Researcher: The target is an ArnR1-like winged helix-turn-helix domain-containing protein from Metallosphaera, possibly just one domain of it. The site is mostly helical, with adjoining loops and strands.

Target sequence: MTTKRRGKLEIYLDILSICAMGGKKTEIMYRANLSYDLLNKYLNDLEQNGFIVTTGNLRCLTDKGQRLLDLLVKRENVRKEVEDLEFRISMMTSRAGSLKEIEISKIN

Starting nanobody: QLQLVESGGGLVQAGGSMRLSCAASRNLGDYVVGWHRQAPGKQRELVAKIDGSDTDYADSVKGRFTISRDNTKNTVYLQMNSLKVEDTAVYYCAAFHYSLKLLYWGQGTQVTVSS

The predicted pose of the binder on its target:
Amino acid sequence: MTTKRRGKLEIYLDILSICAMGGKKTEIMYRANLSYDLLNKYLNDLEQNGFIVTTGNLRCLTDKGQRLLDLLVKRENVRKEVEDLEFRISMMTSRAGSLKEIEISKIN
Amino acid sequence: QLQLVESGGGLVQAGGSMRLSCAASRNLGDYVVGWHRQAPGKQRELVAKIDGSDTDYADSVKGRFTISRDNTKNTVYLQMNSLKVEDTAVYYCAAFHYSLKLLYWGQGTQVTVSS
């Protein structure tokens, strides 16, 4: 429940997920919703640190990149669980929902 | 939740052919689907991917392997021809959902090419 831009790790997750299938630069730009300049910055960083490699026109994961992706997927799942809990707590503690929110917690 | 189940692997002689199938539990219309492989002691590598009608292949398999999909059966195929011993690996199906940004893997199927 935030209007903030994606953080660095969320952007890494998006890019590396596409690279698991072999990603053309244009595919990554559009599917990860990145400007050209920001995409180039992240691709350079990921490649220099050994997470991706370019084979022909495709960016593909290295072993190191796959391990990072696995961690980022686990991290994202935990983030979603925390966000769900925070939403449910917010619903229980808000002025507008005080009586109805107690009933919601019983369902879960 | 997308489940992917590979089948069709086994033992084949060099020069032979084999078709792998990846059956999905749901429609694959919004997915990029690909085949990867991992040989003993090596990194998992992309073999082929299909996105709508657009296909891409690793250089090592171009002209020998063909990826295709049948959306009516929720199935993606990898036709492997002119097989070489170096094609021996566990082959994995993977699918990436565009809007949800979720990546799913199958369990893998062993392909063994004997000389």

Modeller: All structures and binding effects here are computed predictions, not laboratory measurements. Numbering runs sequentially along each chain, and every edit is in the nanobody.

Researcher: Is Tyr98Lys worth synthesizing for tighter binding?

Modeller: Probably not; predicted binding is about unchanged. In CDR3, Tyr98 rests against target Arg31, which lysine only grazes, so that packing seems dispensable here. The starting design remains the parent, the design that edits build on.

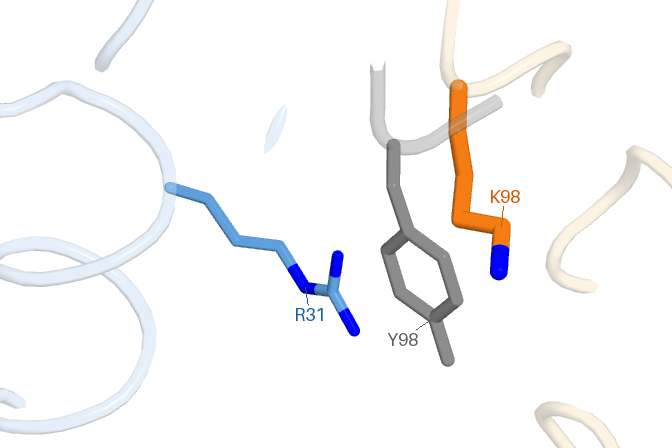
Tyr98Lys beside target Arg31, with the old side chain gray, the new one orange and target residues blue. In every panel, a dashed line is a polar contact in that particular model; the text counts only contacts that most of the models share.

Researcher: How does Asp51Ser look for binding?

Modeller: Unremarkable, with little predicted change. This CDR2 residue trades its salt bridge to target Arg31 for a hydrogen bond. It also stops crowding target Glu27 with a like charge, which may compensate.

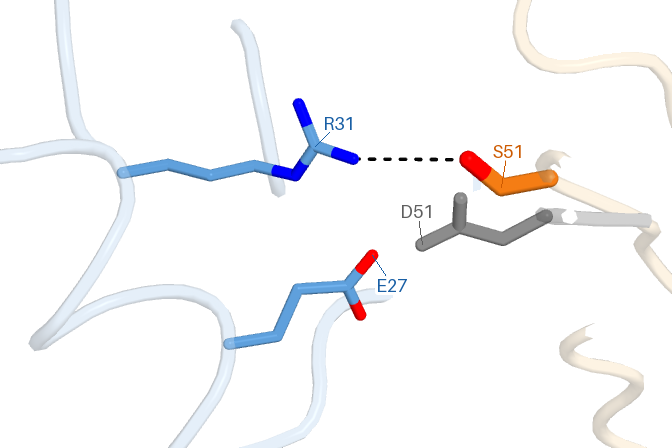
Asp51Ser with target Glu27 and Arg31.

Researcher: True or false: Lys49Leu+Asp56Gln binds less tightly than the parent.

Modeller: True, far less tightly by prediction. In the parent's CDR2, Lys49 pairs with target Glu27 and hydrogen-bonds to the backbone of target Gly22, while Asp56 pairs with target Lys24. The variant cannot be placed reliably, perhaps because neutral side chains can form neither salt bridge.

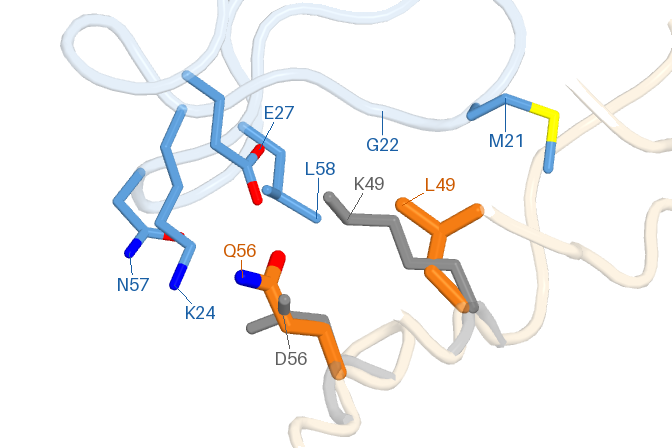
Lys49Leu+Asp56Gln on the parent's pose, with target Gly22, Lys24 and Glu27.

Researcher: How would you describe the impact of Val33Ser+Phe96Val?

Modeller: Positive in the predictions, so this becomes the parent. Position 33 in CDR1 only brushes target Met21 either way. Phe96 lies against target Ser17 and Ile18, whereas valine meets target Met21. The nanobody's Tyr98 takes over the vacated contacts and its Lys101 reaches target Leu13. A smaller residue 96 may let CDR3 settle better, though neither edit is tested alone.

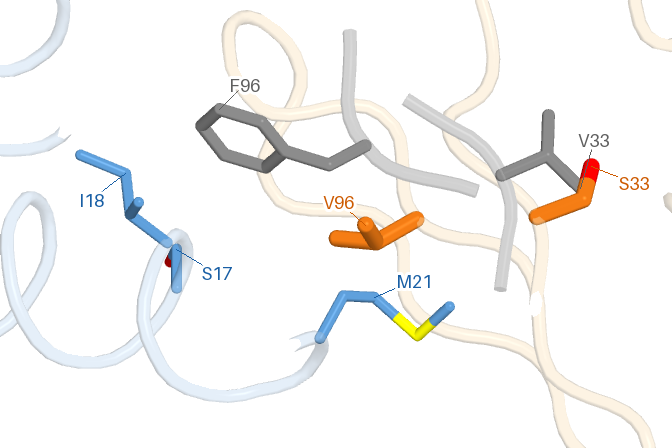
Val33Ser+Phe96Val with target Ser17, Ile18 and Met21.

Researcher: Can I order Ser33Tyr+Asp51Ile without worrying about losing binding?

Modeller: Yes, binding is expected to hold steady, and the parent stays. Tyr33, like serine, hardly meets target Met21. Ile51 gives up the salt bridge to target Arg31, again suggesting that this pairing is optional.

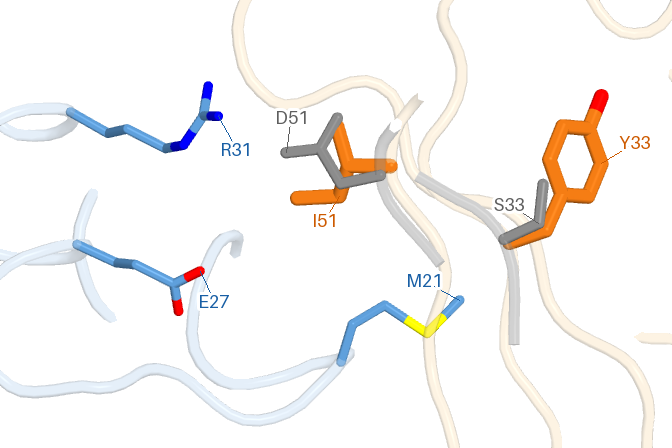
Ser33Tyr+Asp51Ile with target Met21, Glu27 and Arg31.

Researcher: Is Tyr57Val+Lys101Met worth making?

Modeller: No, predicted binding is far worse, with no dependable pose. Tyr57 in CDR2 only skims target Leu58, but Lys101 in CDR3 lies against target Leu13 and Asp14, forming a salt bridge with the latter. Methionine is long but uncharged, making it the likelier cause.

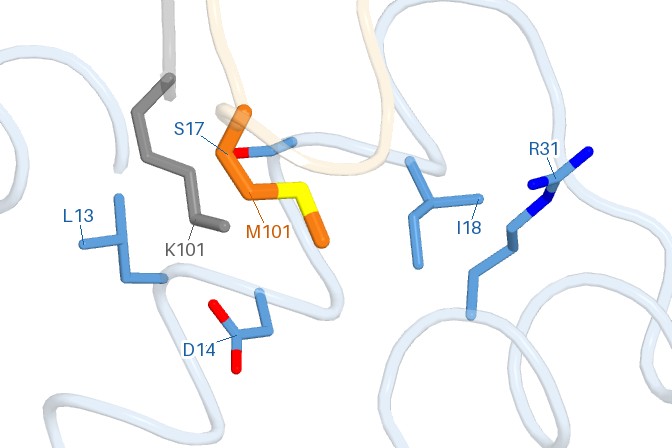
Lys101Met with target Leu13, Asp14 and Ser17.

Researcher: How does Lys49Tyr+Asp56Tyr look?

Modeller: Poor; modelled binding deteriorates sharply, and the pose is uncertain. Tyrosines cannot reproduce the salt bridges from Lys49 to target Glu27 and from Asp56 to target Lys24. Their rings may also fit badly beside target Met21 and Gly22.

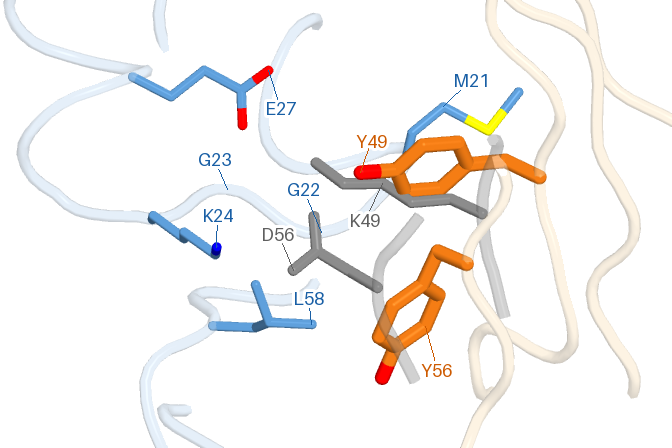
Lys49Tyr+Asp56Tyr with target Met21, Gly22, Lys24 and Glu27.

Researcher: True or false: Tyr98Ala+Leu103Ile binds less tightly than the parent.

Modeller: True, as predicted. In this parent, Tyr98 covers target Ser17, Ile18 and Arg31, while alanine makes no lasting contact. Nearby in CDR3, Ile103 meets target Ala20 more fully than leucine does, but apparently not enough to offset the lost ring.

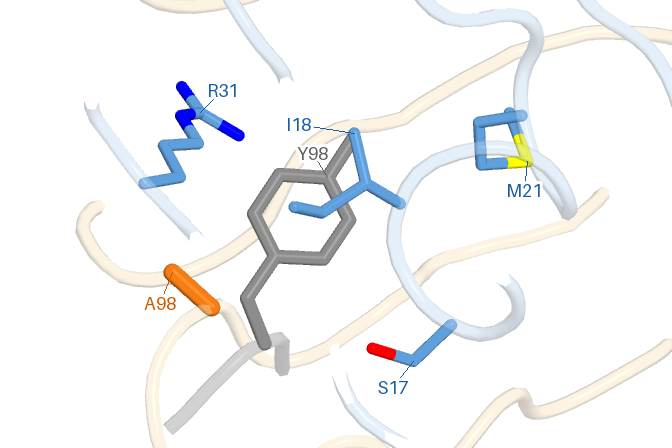
Tyr98Ala with target Ser17, Ile18, Met21 and Arg31.

Researcher: What impact does Val32Ala+Leu100Thr have?

Modeller: A positive one for predicted binding, making this the new parent. In CDR1, Ala32 eases off target Met21, while CDR3's Thr100 grazes target Val73 where leucine has no steady contact. Val96 and Leu103 now lean on target Ala20, and Leu102 on target Val73. Some contacts go, including framework His36's hydrogen bond to the backbone of target Ala20. The gain may reflect a resettled interface, and neither edit can be credited alone.

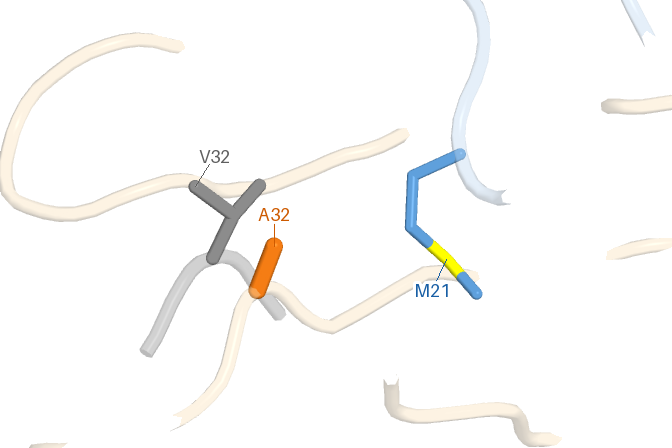
Val32Ala with target Met21.

Researcher: Can I order Lys49Trp+Asp51Gln without risking binding?

Modeller: No, binding is expected to drop steeply, and no trustworthy pose emerges. The edits remove the charges that pair with target Glu27 and Arg31. Since position 51 tolerates other neutral residues, suspicion falls on the bulky tryptophan replacing Lys49.

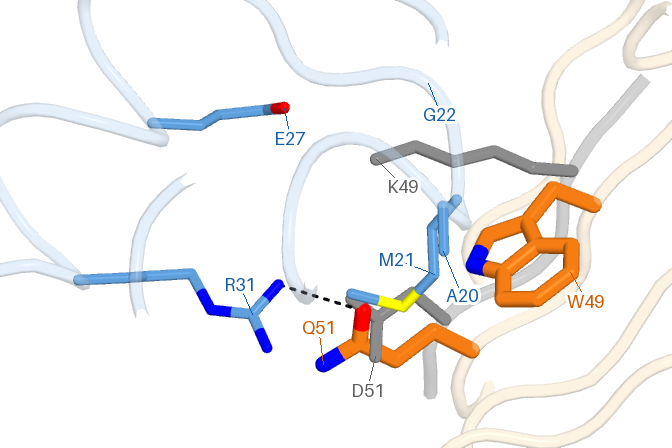
Lys49Trp+Asp51Gln with target Met21, Gly22, Glu27 and Arg31.

Researcher: Is Leu102Gln worth synthesizing?

Modeller: Yes, likely so: predicted binding improves, and it becomes the parent. This CDR3 leucine sits against target Val73, whereas glutamine lightly touches target Asp70 and Val73. A polar side chain may suit that partly acidic edge, but the contacts do not clearly explain the gain.

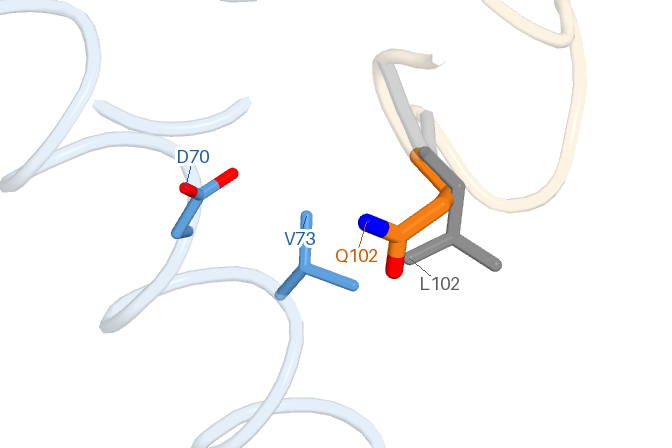
Leu102Gln with target Asp70 and Val73.

Researcher: How does Ala32Val+Val96Leu look?

Modeller: Poor; computed binding deteriorates. Val32 presses on target Met21 again, and residue 96 moves from target Ala20 to target Ser17, Ile18 and Met21. Meanwhile the nanobody's Leu46, Lys49 and Lys101 lose their packing against target Cys60, Met21 and Leu13, respectively. Extra bulk in the middle may disturb the surrounding fit.

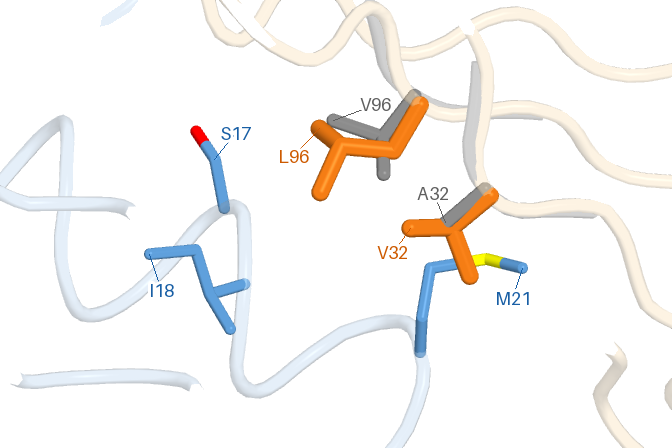
Ala32Val+Val96Leu with target Ser17, Ile18 and Met21, the parent overlaid on the variant's pose.

Researcher: True or false: Tyr31Phe+Val96Leu binds less tightly than the parent.

Modeller: True, by a large predicted margin. Leu96 makes the same shift, and the same surrounding packing disappears, which points toward leucine as a poor fit. Neither ring at CDR1 position 31 keeps contact with the target, so the larger drop is unexplained.

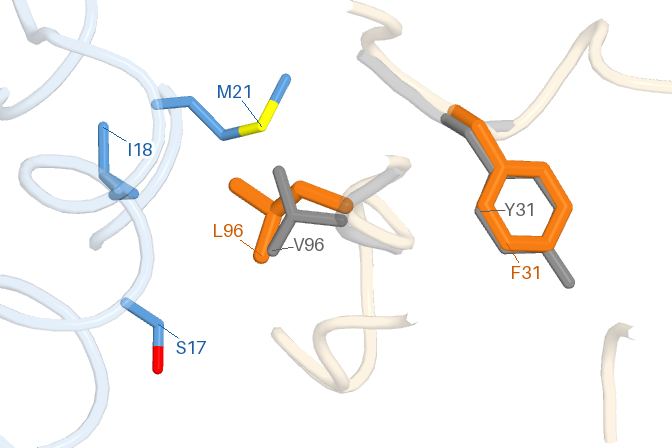
Tyr31Phe+Val96Leu with target Ser17, Ile18 and Met21, the parent overlaid on the variant's pose.

Researcher: How would you describe the impact of Asp51Asn?

Modeller: Negligible in the predictions, so the parent stays. The salt bridge to target Arg31 gives way to a hydrogen bond with target Glu27, plausibly an even trade.

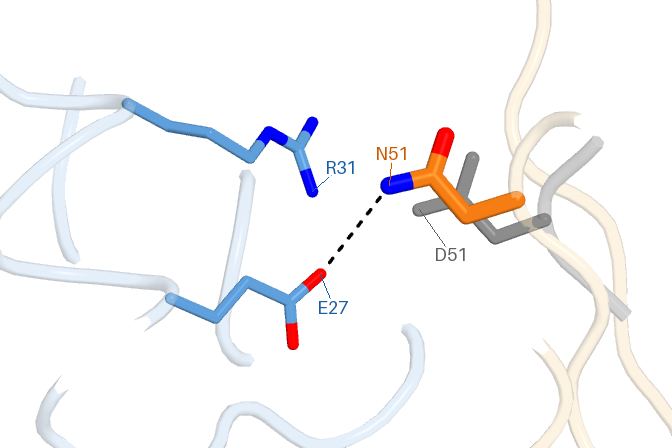
Asp51Asn with target Glu27 and Arg31.

Researcher: Can I order Lys101Glu without losing binding?

Modeller: No, predicted binding falls drastically, leaving no reliable pose. Lys101 runs along target Leu13, Asp14 and Ser17, pairing with the aspartate. Glutamate probably turns that attraction into repulsion. As a lone edit, it shows that this position matters in its own right.

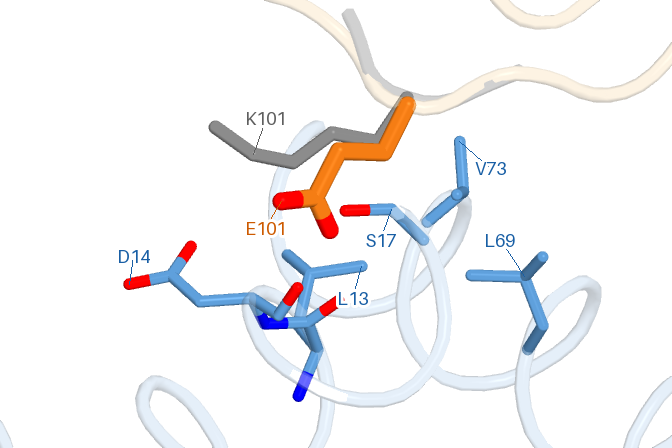
Lys101Glu on the parent's pose, with target Leu13, Asp14 and Ser17.

Researcher: Is Asp51Glu worth making for tighter binding?

Modeller: Probably not; modelled binding looks unchanged, and the parent stays. The longer acid keeps the salt bridge to target Arg31 but sits near the like charge of target Glu27.

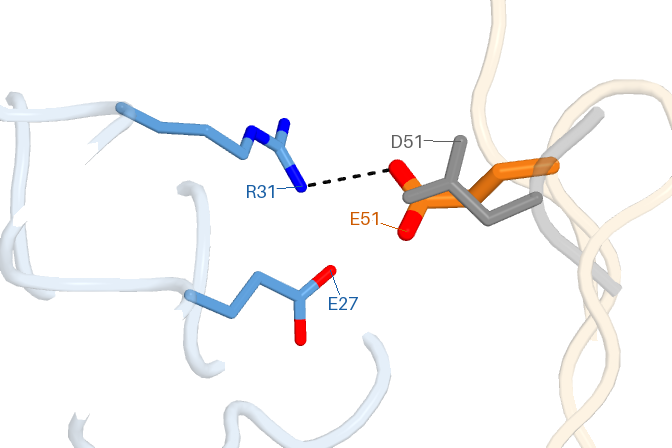
Asp51Glu with target Glu27 and Arg31.

Researcher: How does Gly34Phe+Lys101Met look?

Modeller: Very poor; predicted binding is far weaker and the placement uncertain. Methionine again removes the charge facing target Asp14. In CDR1, Gly34 just touches target Met21, so a ring there might also crowd it. The two effects cannot be separated.

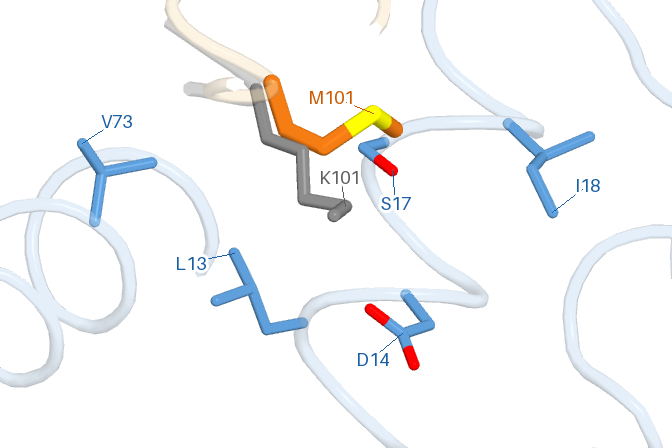
Lys101Met on the parent's pose, with target Leu13, Asp14 and Ser17.

Researcher: True or false: Ala32Val+Lys101Arg binds less tightly than the parent.

Modeller: True, far less tightly in the predictions. Arginine keeps the salt bridge to target Asp14 and the contacts with target Leu13 and Ser17, but no longer packs against the aspartate. Val32 again presses on target Met21. These modest changes hardly explain so large a loss, and either edit could contribute.

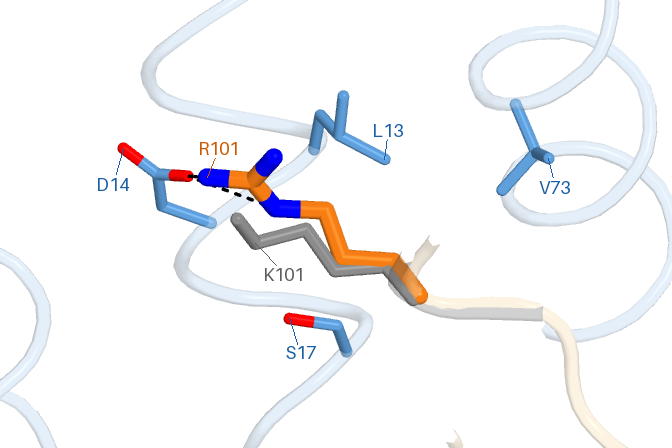
Lys101Arg with target Leu13, Asp14, Ser17 and Val73.

Researcher: Which design is best overall?

Modeller: The one carrying Val32Ala+Val33Ser+Phe96Val+Leu100Thr+Leu102Gln. It is predicted to bind far better than the start, with a confidently modelled interface.

Final nanobody: QLQLVESGGGLVQAGGSMRLSCAASRNLGDYASGWHRQAPGKQRELVAKIDGSDTDYADSVKGRFTISRDNTKNTVYLQMNSLKVEDTAVYYCAAVHYSTKQLYWGQGTQVTVSS

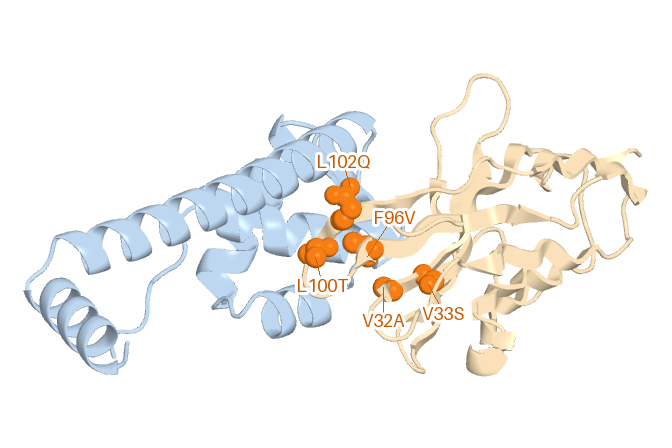
The final complex, with the target pale blue, the nanobody pale orange and side chains that differ from the start as orange spheres.

Researcher: What does this target want from a binder?

Modeller: The predictions favor a snug, largely nonpolar center flanked by matched charges. The nanobody's His36, Leu46, Lys49 and Ala94 surround target Met21, while Val96 and Leu103 cover target Ala20. Leu103 and Trp105 extend the interface to target Gln66.

They also favor lysine at 101 against target Asp14, lysine at 49 against target Glu27, and aspartate at 56 against target Lys24, though the evidence for 49 and 56 comes only from paired edits. Compact Ala32 and Val96 look preferable, with the same caveat, and glutamine beats leucine at 102. Position 51 accepts varied side chains despite its salt bridge, and 33 also seems tolerant.

The predictions argue against neutralizing or reversing the key charges, adding bulk around target Met21, and probably trimming Tyr98 to alanine. Nor do they support assuming that arginine can stand in for Lys101.